Editing a nanobody against the UPF0235 protein COX92_01455

The target is the bacterial UPF0235 protein COX92_01455, or possibly one domain of it: MKIFVRVKPKAKEEKVEKIDDINFNVQVRALPEKGKANRAVIRALADYFNIGQSNIQIVSGSKSKLKIIEITKR

The starting binder is a nanobody (VHH): QVQLAESGGGLVQPGGSLRLSCSASGGTFEILYMGWYRQAPGKQRELVASIAVEDGSYTNYADSVKGRFTISRDNVEKRVYLEMNNLKPEDTAVYYCNAMDEDDSYWGQGTQVTVSS

In silico complex, binder last:
Amino acid sequence: MKIFVRVKPKAKEEKVEKIDDINFNVQVRALPEKGKANRAVIRALADYFNIGQSNIQIVSGSKSKLKIIEITKR
Amino acid sequence: QVQLAESGGGLVQPGGSLRLSCSASGGTFEILYMGWYRQAPGKQRELVASIAVEDGSYTNYADSVKGRFTISRDNVEKRVYLEMNNLKPEDTAVYYCNAMDEDDSYWGQGTQVTVSS
Repeated sequence: MKIFVRVKPKAKEEKVEKIDDINFNVQVRALPEKGKANRAVIRALADYFNIGQSNIQIVSGSKSKLKIIEITKR
Repeated sequence: QVQLAESGGGLVQPGGSLRLSCSASGGTFEILYMGWYRQAPGKQRELVASIAVEDGSYTNYADSVKGRFTISRDNVEKRVYLEMNNLKPEDTAVYYCNAMDEDDSYWGQGTQVTVSS
């Protein structure tokens, strides 16, 4: 399944907020530097969905606060 | 600042077709994704289809509409279309156009689609 994720980097706390079945807000402590925030988002979503990080892939918007993320259930 | 206007809704018999259109105007900064959501009475708003404006190659459809609905974009006029074929009573809902930039989501006022025999 594919979801939209809006990322807030440099947040005081890490949080995943479900807006609806395909829209999520994700706050991460990581700086907005390339790769750091993206890895933190993947980890936060893995914890939220209780799945391995290998099941989560950013498929669009790697350089953007608004991302499409694919989640593979296994 | 972004304003969305939907058109094309109406009443149609099962198996029929409709084409929804949405135009974006106003302070149209860098819109990244556009799409269609729908909400039936007593239900949550759900995705119908979305398209990546910049890439054009990413589309996303709800499973319930795959093979029946097609989203498309006119890059020049900043419009999106939803071609709906083989309509079913469960497709009855208010359909909302959606646009997203990095910071905000924008919504149209909605257009009613009713599929009834």

The site on the target combines strands and loops. The strands supply the hydrophobic side chains of F4, L66 and I68, along with the polar K2, R6 and S60, while the loops add I22, S64 and K65. Residues are numbered sequentially along each chain, not by an antibody convention.

In the starting design, CDR1 of the binder lays L32 against target L66, and Y33 against F4, L66 and I68, with a hydrogen bond from Y33 to target S60. Binder Y58, in CDR2, also rests on S60. From the framework, Y37 and L47 meet target I22, and N60 meets target K2. In CDR3, M100 covers target F4 and L66, and the mostly acidic stretch from D101 to S105 engages target R6, S64 and K65.

All structures and outcomes described here are computed, and none has been measured. Each variant carries one edit to the binder and is compared with the parent sequence, meaning the best design so far.

The first variant, D103T in CDR3, is level with the parent sequence by the score. The aspartate forms a salt bridge with target K65, whereas the neutral threonine only grazes target R6. Meanwhile binder E102 gains a hydrogen bond to the backbone of K65. That bond may offset the loss, or the salt bridge may be worth little to begin with. D103 stays.

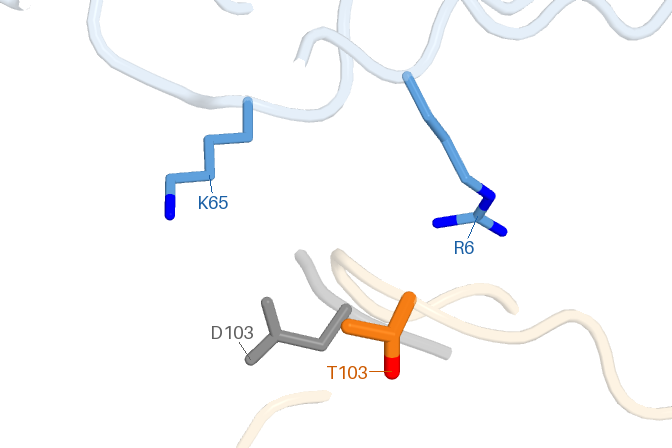
D103T is shown with the old side chain in gray, the new one in orange, and target R6 and K65 in blue. Dashes in these pictures mark polar contacts in a single prediction; the text follows the consensus of the predictions, so the two can differ.

D101S, in the same loop, leaves the score about where it was and is not adopted. Aspartate and serine both hydrogen-bond to target R6 through their backbone, so the contact survives a smaller, uncharged side chain.

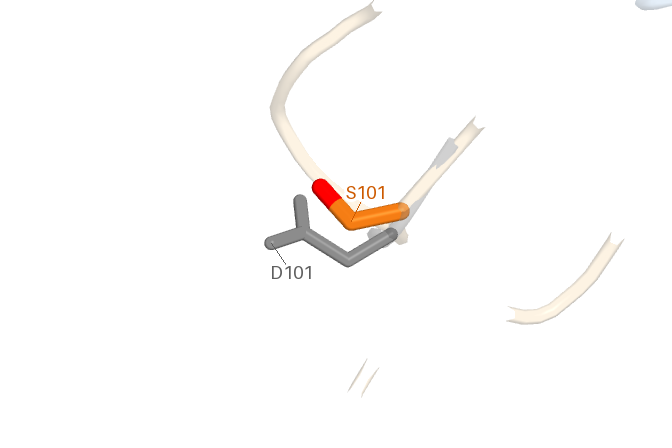
The D101S edit is shown, with no target residue near enough to be drawn.

In CDR1, L32N makes no clear difference to the score. Asparagine is close to leucine in size and still lies against target L66 despite its polar amide. Binder E102 again picks up a hydrogen bond to the backbone of target K65, without evident benefit. The parent sequence is unchanged.

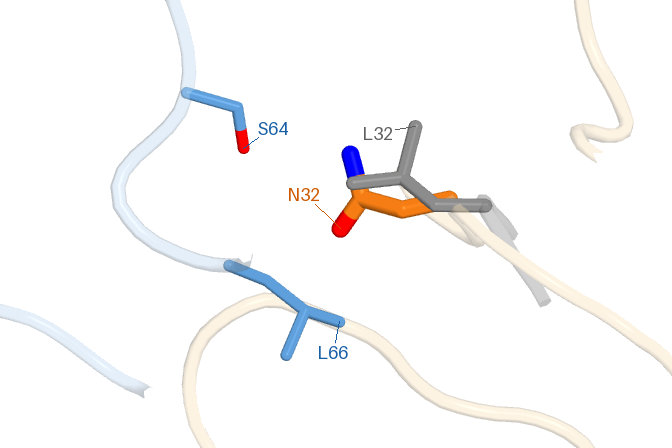
L32N is shown beside target S64 and L66.

The CDR2 edit Y58Q also ties with the parent sequence. Tyrosine rests on target S60, and glutamine hardly reaches it. The ring's contact seems to contribute little in this design, but removing it brings no advantage, so Y58 remains.

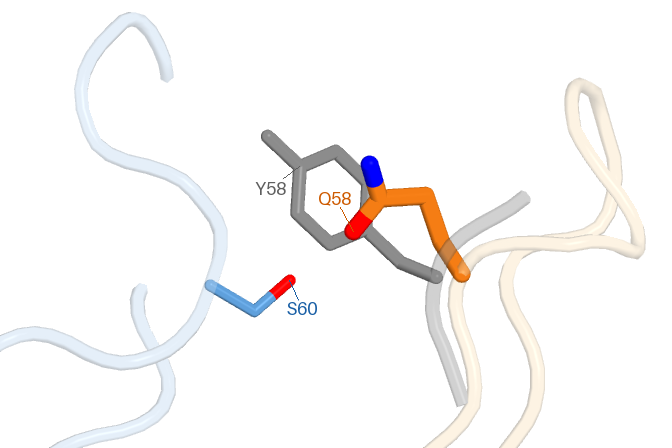
Y58Q is shown near target S60, with the old binder laid onto the new pose.

With D104E, in CDR3, the score is essentially unchanged. Glutamate keeps the negative charge and adds a methylene group, yet the contact is still a hydrogen bond from the binder's backbone to target R6. The extra reach finds no new partner, and the edit is set aside.

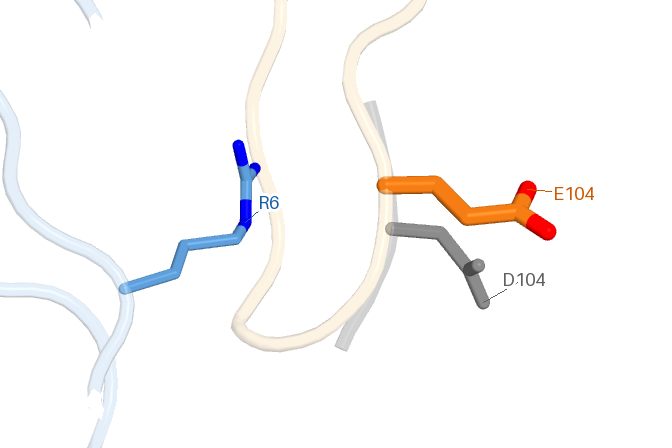
D104E is shown with target R6.

D101R reverses a charge in CDR3 and is neither superior nor inferior by the score. The backbone hydrogen bond to target R6 persists, and binder E102 gains its bond to the backbone of target K65. An arginine might be expected to repel R6, so the tie suggests that the side chain at 101 lies clear of it. The parent sequence keeps its aspartate.

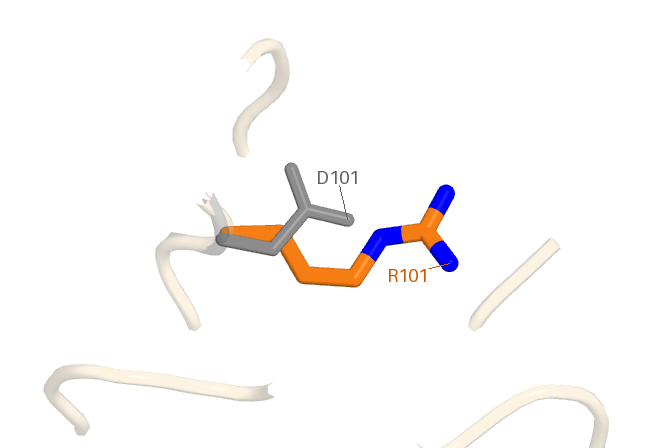
D101R is shown without target residues, as none is close enough to be drawn.

S50R, in CDR2, comes out about equal to the parent sequence. Serine only brushes target F4, while the long arginine settles against it, and binder Y58 comes to touch F4 too. However, binder Y33 loses its hydrogen bond to target S60, and binder Y37 loses contact with target I22. The gains and losses plausibly cancel, a reminder to look beyond the edited residue. S50 is retained.

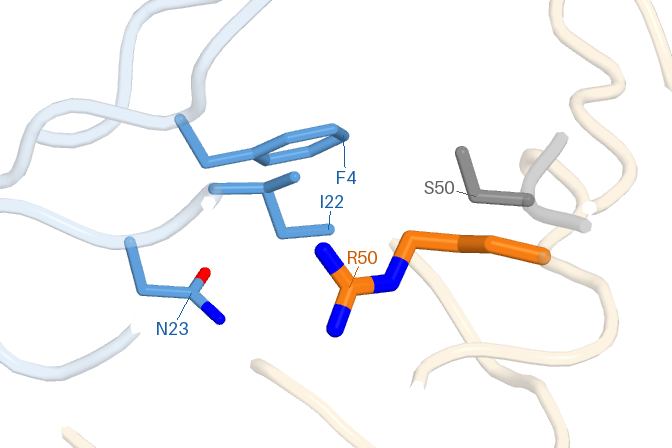
S50R is shown with target F4, I22 and N23.

S57G, also in CDR2, is far superior by the score. Neither the serine nor the glycine holds a steady contact with the target, and the changes appear elsewhere. Binder Y58 gains a hydrogen bond to target K2, binder Y33 now presses against target S60, and binder E102 bonds to the backbone of target K65. That last bond has also appeared in variants that tied, so it is unlikely to explain the gain alone. Glycine allows backbone angles that other residues disfavor, and it may let CDR2 relax so that nearby residues fit the target better. The S57G variant becomes the parent sequence.

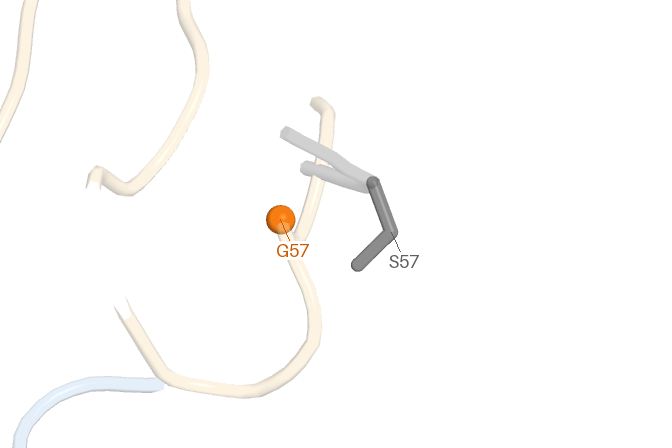
The S57G edit is shown, with no target residue within drawing distance.

Made on this new parent, Y33F in CDR1 is inferior by a wide margin. Phenylalanine keeps the ring's contacts with target F4, S60, L66 and I68, but lacks the hydroxyl and loses the hydrogen bond to S60. Binder E102 also loses its bond to target S64. Since the ring's packing partners are unchanged, the hydroxyl appears to matter, perhaps by holding the binder in register across the site. Y33 stays.

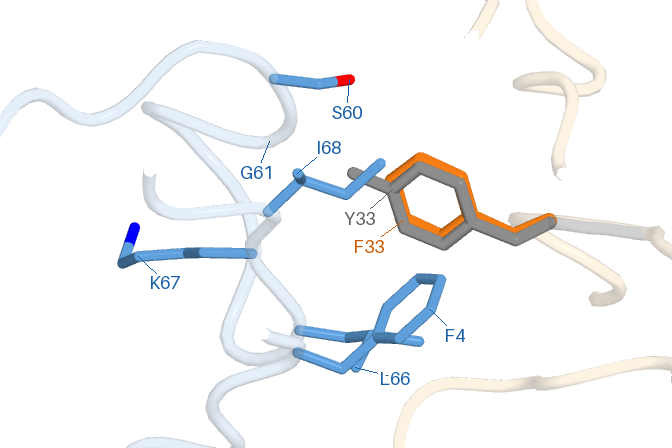
Y33F is shown among target F4, S60, G61, L66, K67 and I68.

L32N is tried again, now in the presence of G57, and proves superior by the score. Asparagine keeps leucine's contact with target L66 and this time adds a hydrogen bond to target S64. The same edit was neutral in the starting design, so G57 may have shifted the fit enough to bring the amide within reach of the serine. An edit's value can depend on the sequence around it. The parent sequence now carries both S57G and L32N.

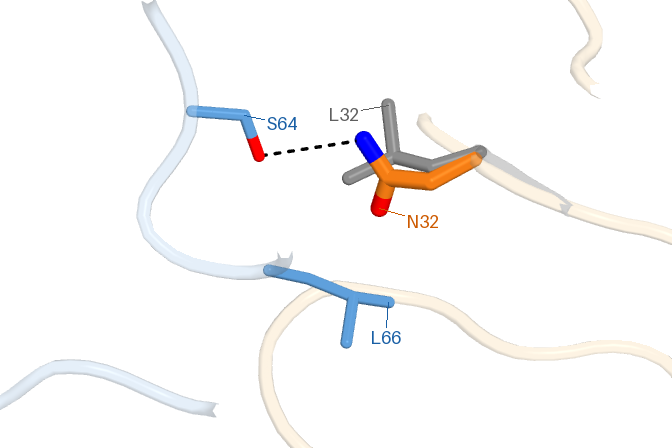
L32N is shown with target residues S64 and L66.

At the same position, N32F is far inferior to the parent sequence. Where asparagine bonds to target S64 and lies on L66, the phenylalanine variant yields no reliable model of the complex, so its contacts cannot be read. The ring cannot make the amide's hydrogen bond, and it may be too bulky for a space that accepts leucine. N32 is kept.

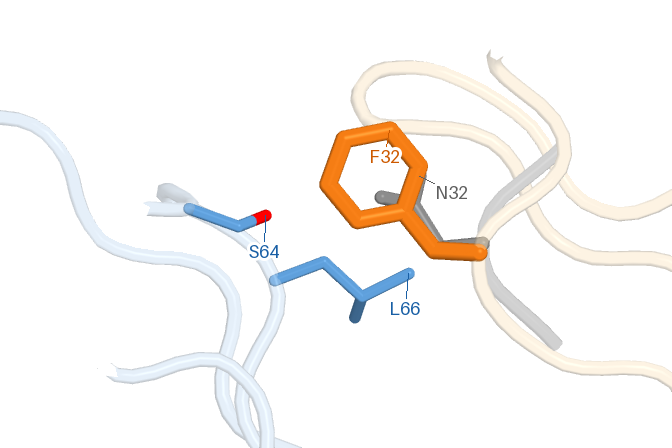
N32F is shown next to target S64 and L66.

M100E, in CDR3, gives a variant that is greatly inferior by the score. Methionine lies across target F4 and L66, but with glutamate the binder cannot be placed on the target with confidence. A likely reason is the cost of taking a carboxylate out of water and setting it against hydrophobic side chains. The edit is dropped.

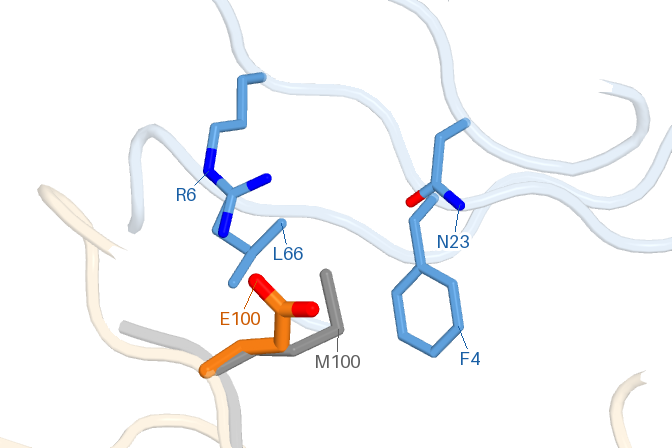
M100E is shown with target F4, R6, N23 and L66, the variant laid onto the earlier design's pose.

M100K puts the opposite charge there and is also inferior, though less severely. Lysine keeps the contact with target F4 but gives up L66. Its long hydrocarbon stem may partly stand in for methionine, while its charged tip suits the patch poorly. With both charges disfavored, the position seems to call for a nonpolar side chain, and M100 remains.

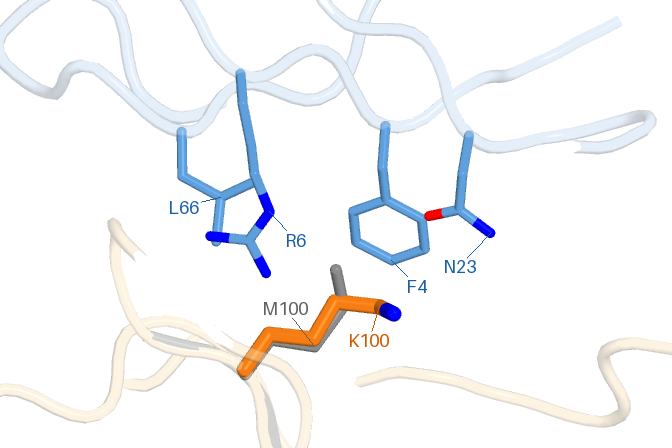
M100K is shown among target F4, R6, N23 and L66.

Back in CDR1, the score rates Y33E as far inferior. Tyrosine spans target F4, S60, L66 and I68 and hydrogen-bonds to S60, whereas the glutamate variant has no dependable predicted arrangement. Glutamate can accept hydrogen bonds, but it offers no broad nonpolar face. Read alongside Y33F, this suggests that the site favors ring and hydroxyl together, and the tyrosine is retained.

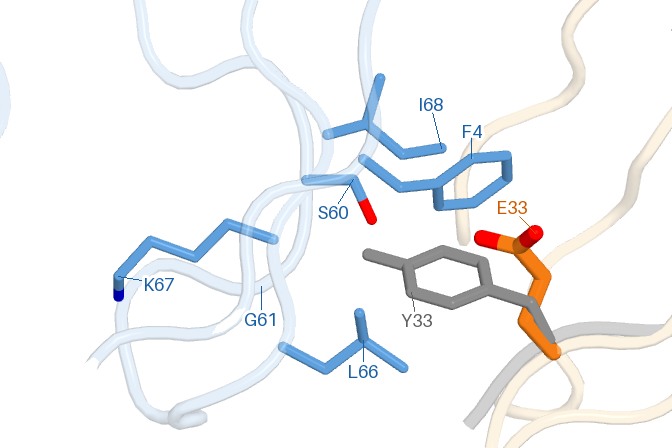
Y33E is shown with target F4, S60, G61, L66, K67 and I68, the variant laid onto the earlier design's pose.

The CDR2 variant D55S is inferior by the score. In the current parent sequence, D55 hydrogen-bonds to target S60 and to the backbone of target G61, while serine makes no lasting contact. A carboxylate is a good acceptor for hydroxyl and backbone NH groups, and the shorter serine probably cannot reach them. D55 stays.

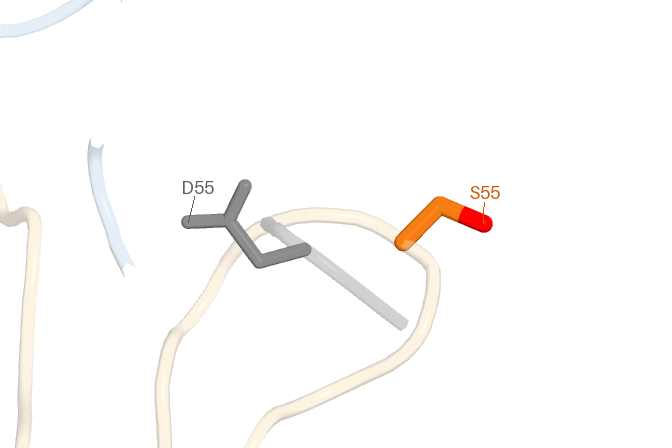
D55S is shown with the old binder laid onto the new pose and no target residue close enough to be drawn.

D101L, in CDR3, is on a par with the parent sequence and is not carried forward. Leucine preserves the backbone hydrogen bond to target R6, just as serine and arginine did. Small, positive and hydrophobic replacements have all been tolerated here, as expected of a position that works through its main chain.

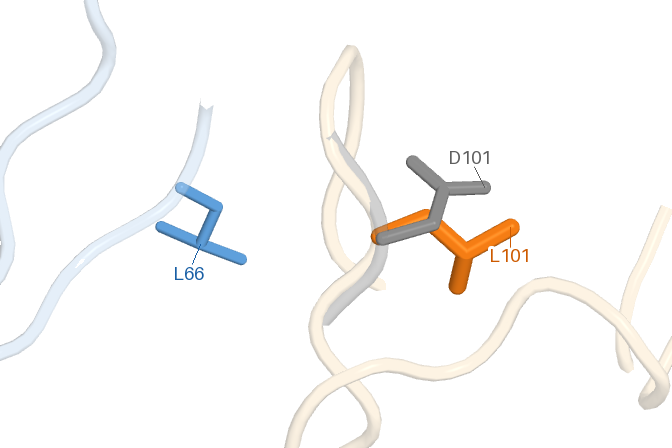
D101L is shown with target L66.

Changing an acid to its amide with D104N has no appreciable effect on the score. The backbone of this CDR3 residue bonds to target R6 both before and after. Together with D104E, this suggests that neither the exact length nor the charge of the side chain matters much. The parent sequence stands.

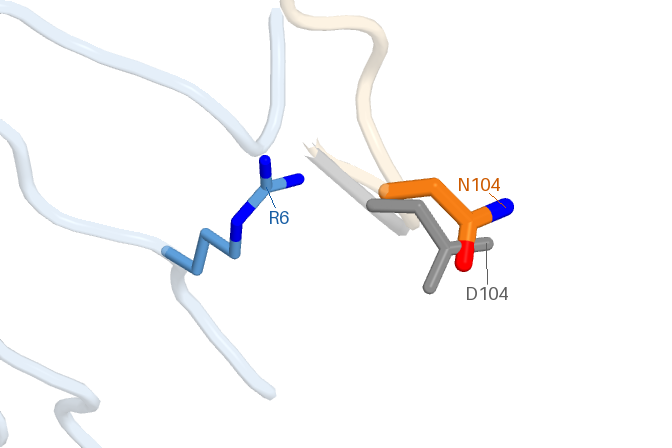
D104N is shown beside target R6.

One residue along, S105I is inferior by the score. Although S105 hydrogen-bonds to target R6 in the starting design, it only skims R6 in the current parent sequence, and isoleucine does the same. The contacts therefore do not explain the result. A branched, hydrophobic side chain might disturb the shape of CDR3, but that is conjecture. S105 is kept.

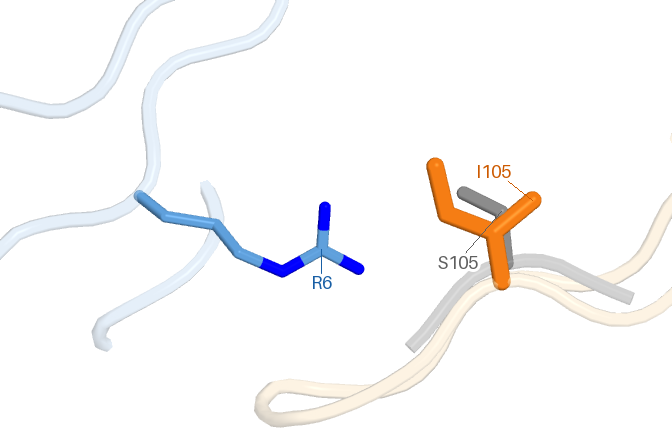
S105I is shown near target R6.

The best design overall carries L32N and S57G: QVQLAESGGGLVQPGGSLRLSCSASGGTFEINYMGWYRQAPGKQRELVASIAVEDGGYTNYADSVKGRFTISRDNVEKRVYLEMNNLKPEDTAVYYCNAMDEDDSYWGQGTQVTVSS

It is far superior to the starting design by the score, and its interface is predicted with moderate confidence.

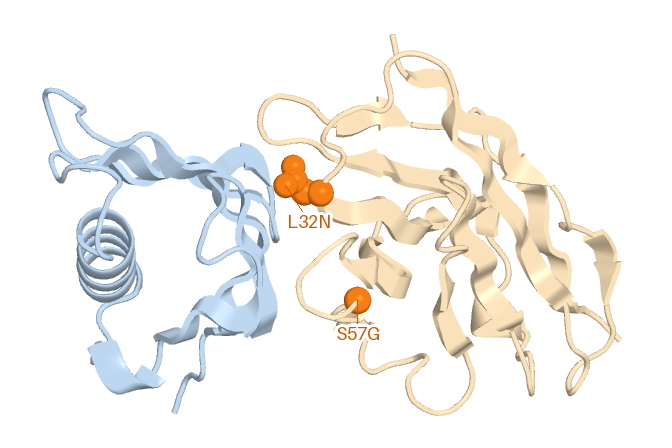
The whole final complex is shown with the target in pale blue, the binder in pale orange, and the side chains that differ from the start as orange spheres.

For this target, the predictions favor a binder that covers the hydrophobic strand residues F4, L66 and I68 and makes hydrogen bonds around them. Binder positions 33 and 100 appear to carry that core. Position 33 favors tyrosine, with its ring on the patch and its hydroxyl available to target S60, and position 100 favors a nonpolar side chain such as methionine. At the rim, the preferred binder residues are aspartate at 55, facing target S60 and G61, and asparagine at 32, facing target S64. The asparagine's advantage is seen only with glycine at 57, which seems to help indirectly through the shape of CDR2.

In the favored design, binder Y58 reaches target K2, V59, S60 and I68, binder E102 engages target R6, S64 and K65, and the framework meets target I22 and K2, although no edit tests E102 or the framework. Binder positions 101 and 104 hold target R6 through their backbones and accept every side chain tried, so negative charge there seems unnecessary even against a basic site. The predictions disfavor a charge at binder position 100, the loss of either ring or hydroxyl at 33, a bulky aromatic at 32, a shortening to serine at 55, and isoleucine in place of the small serine at 105.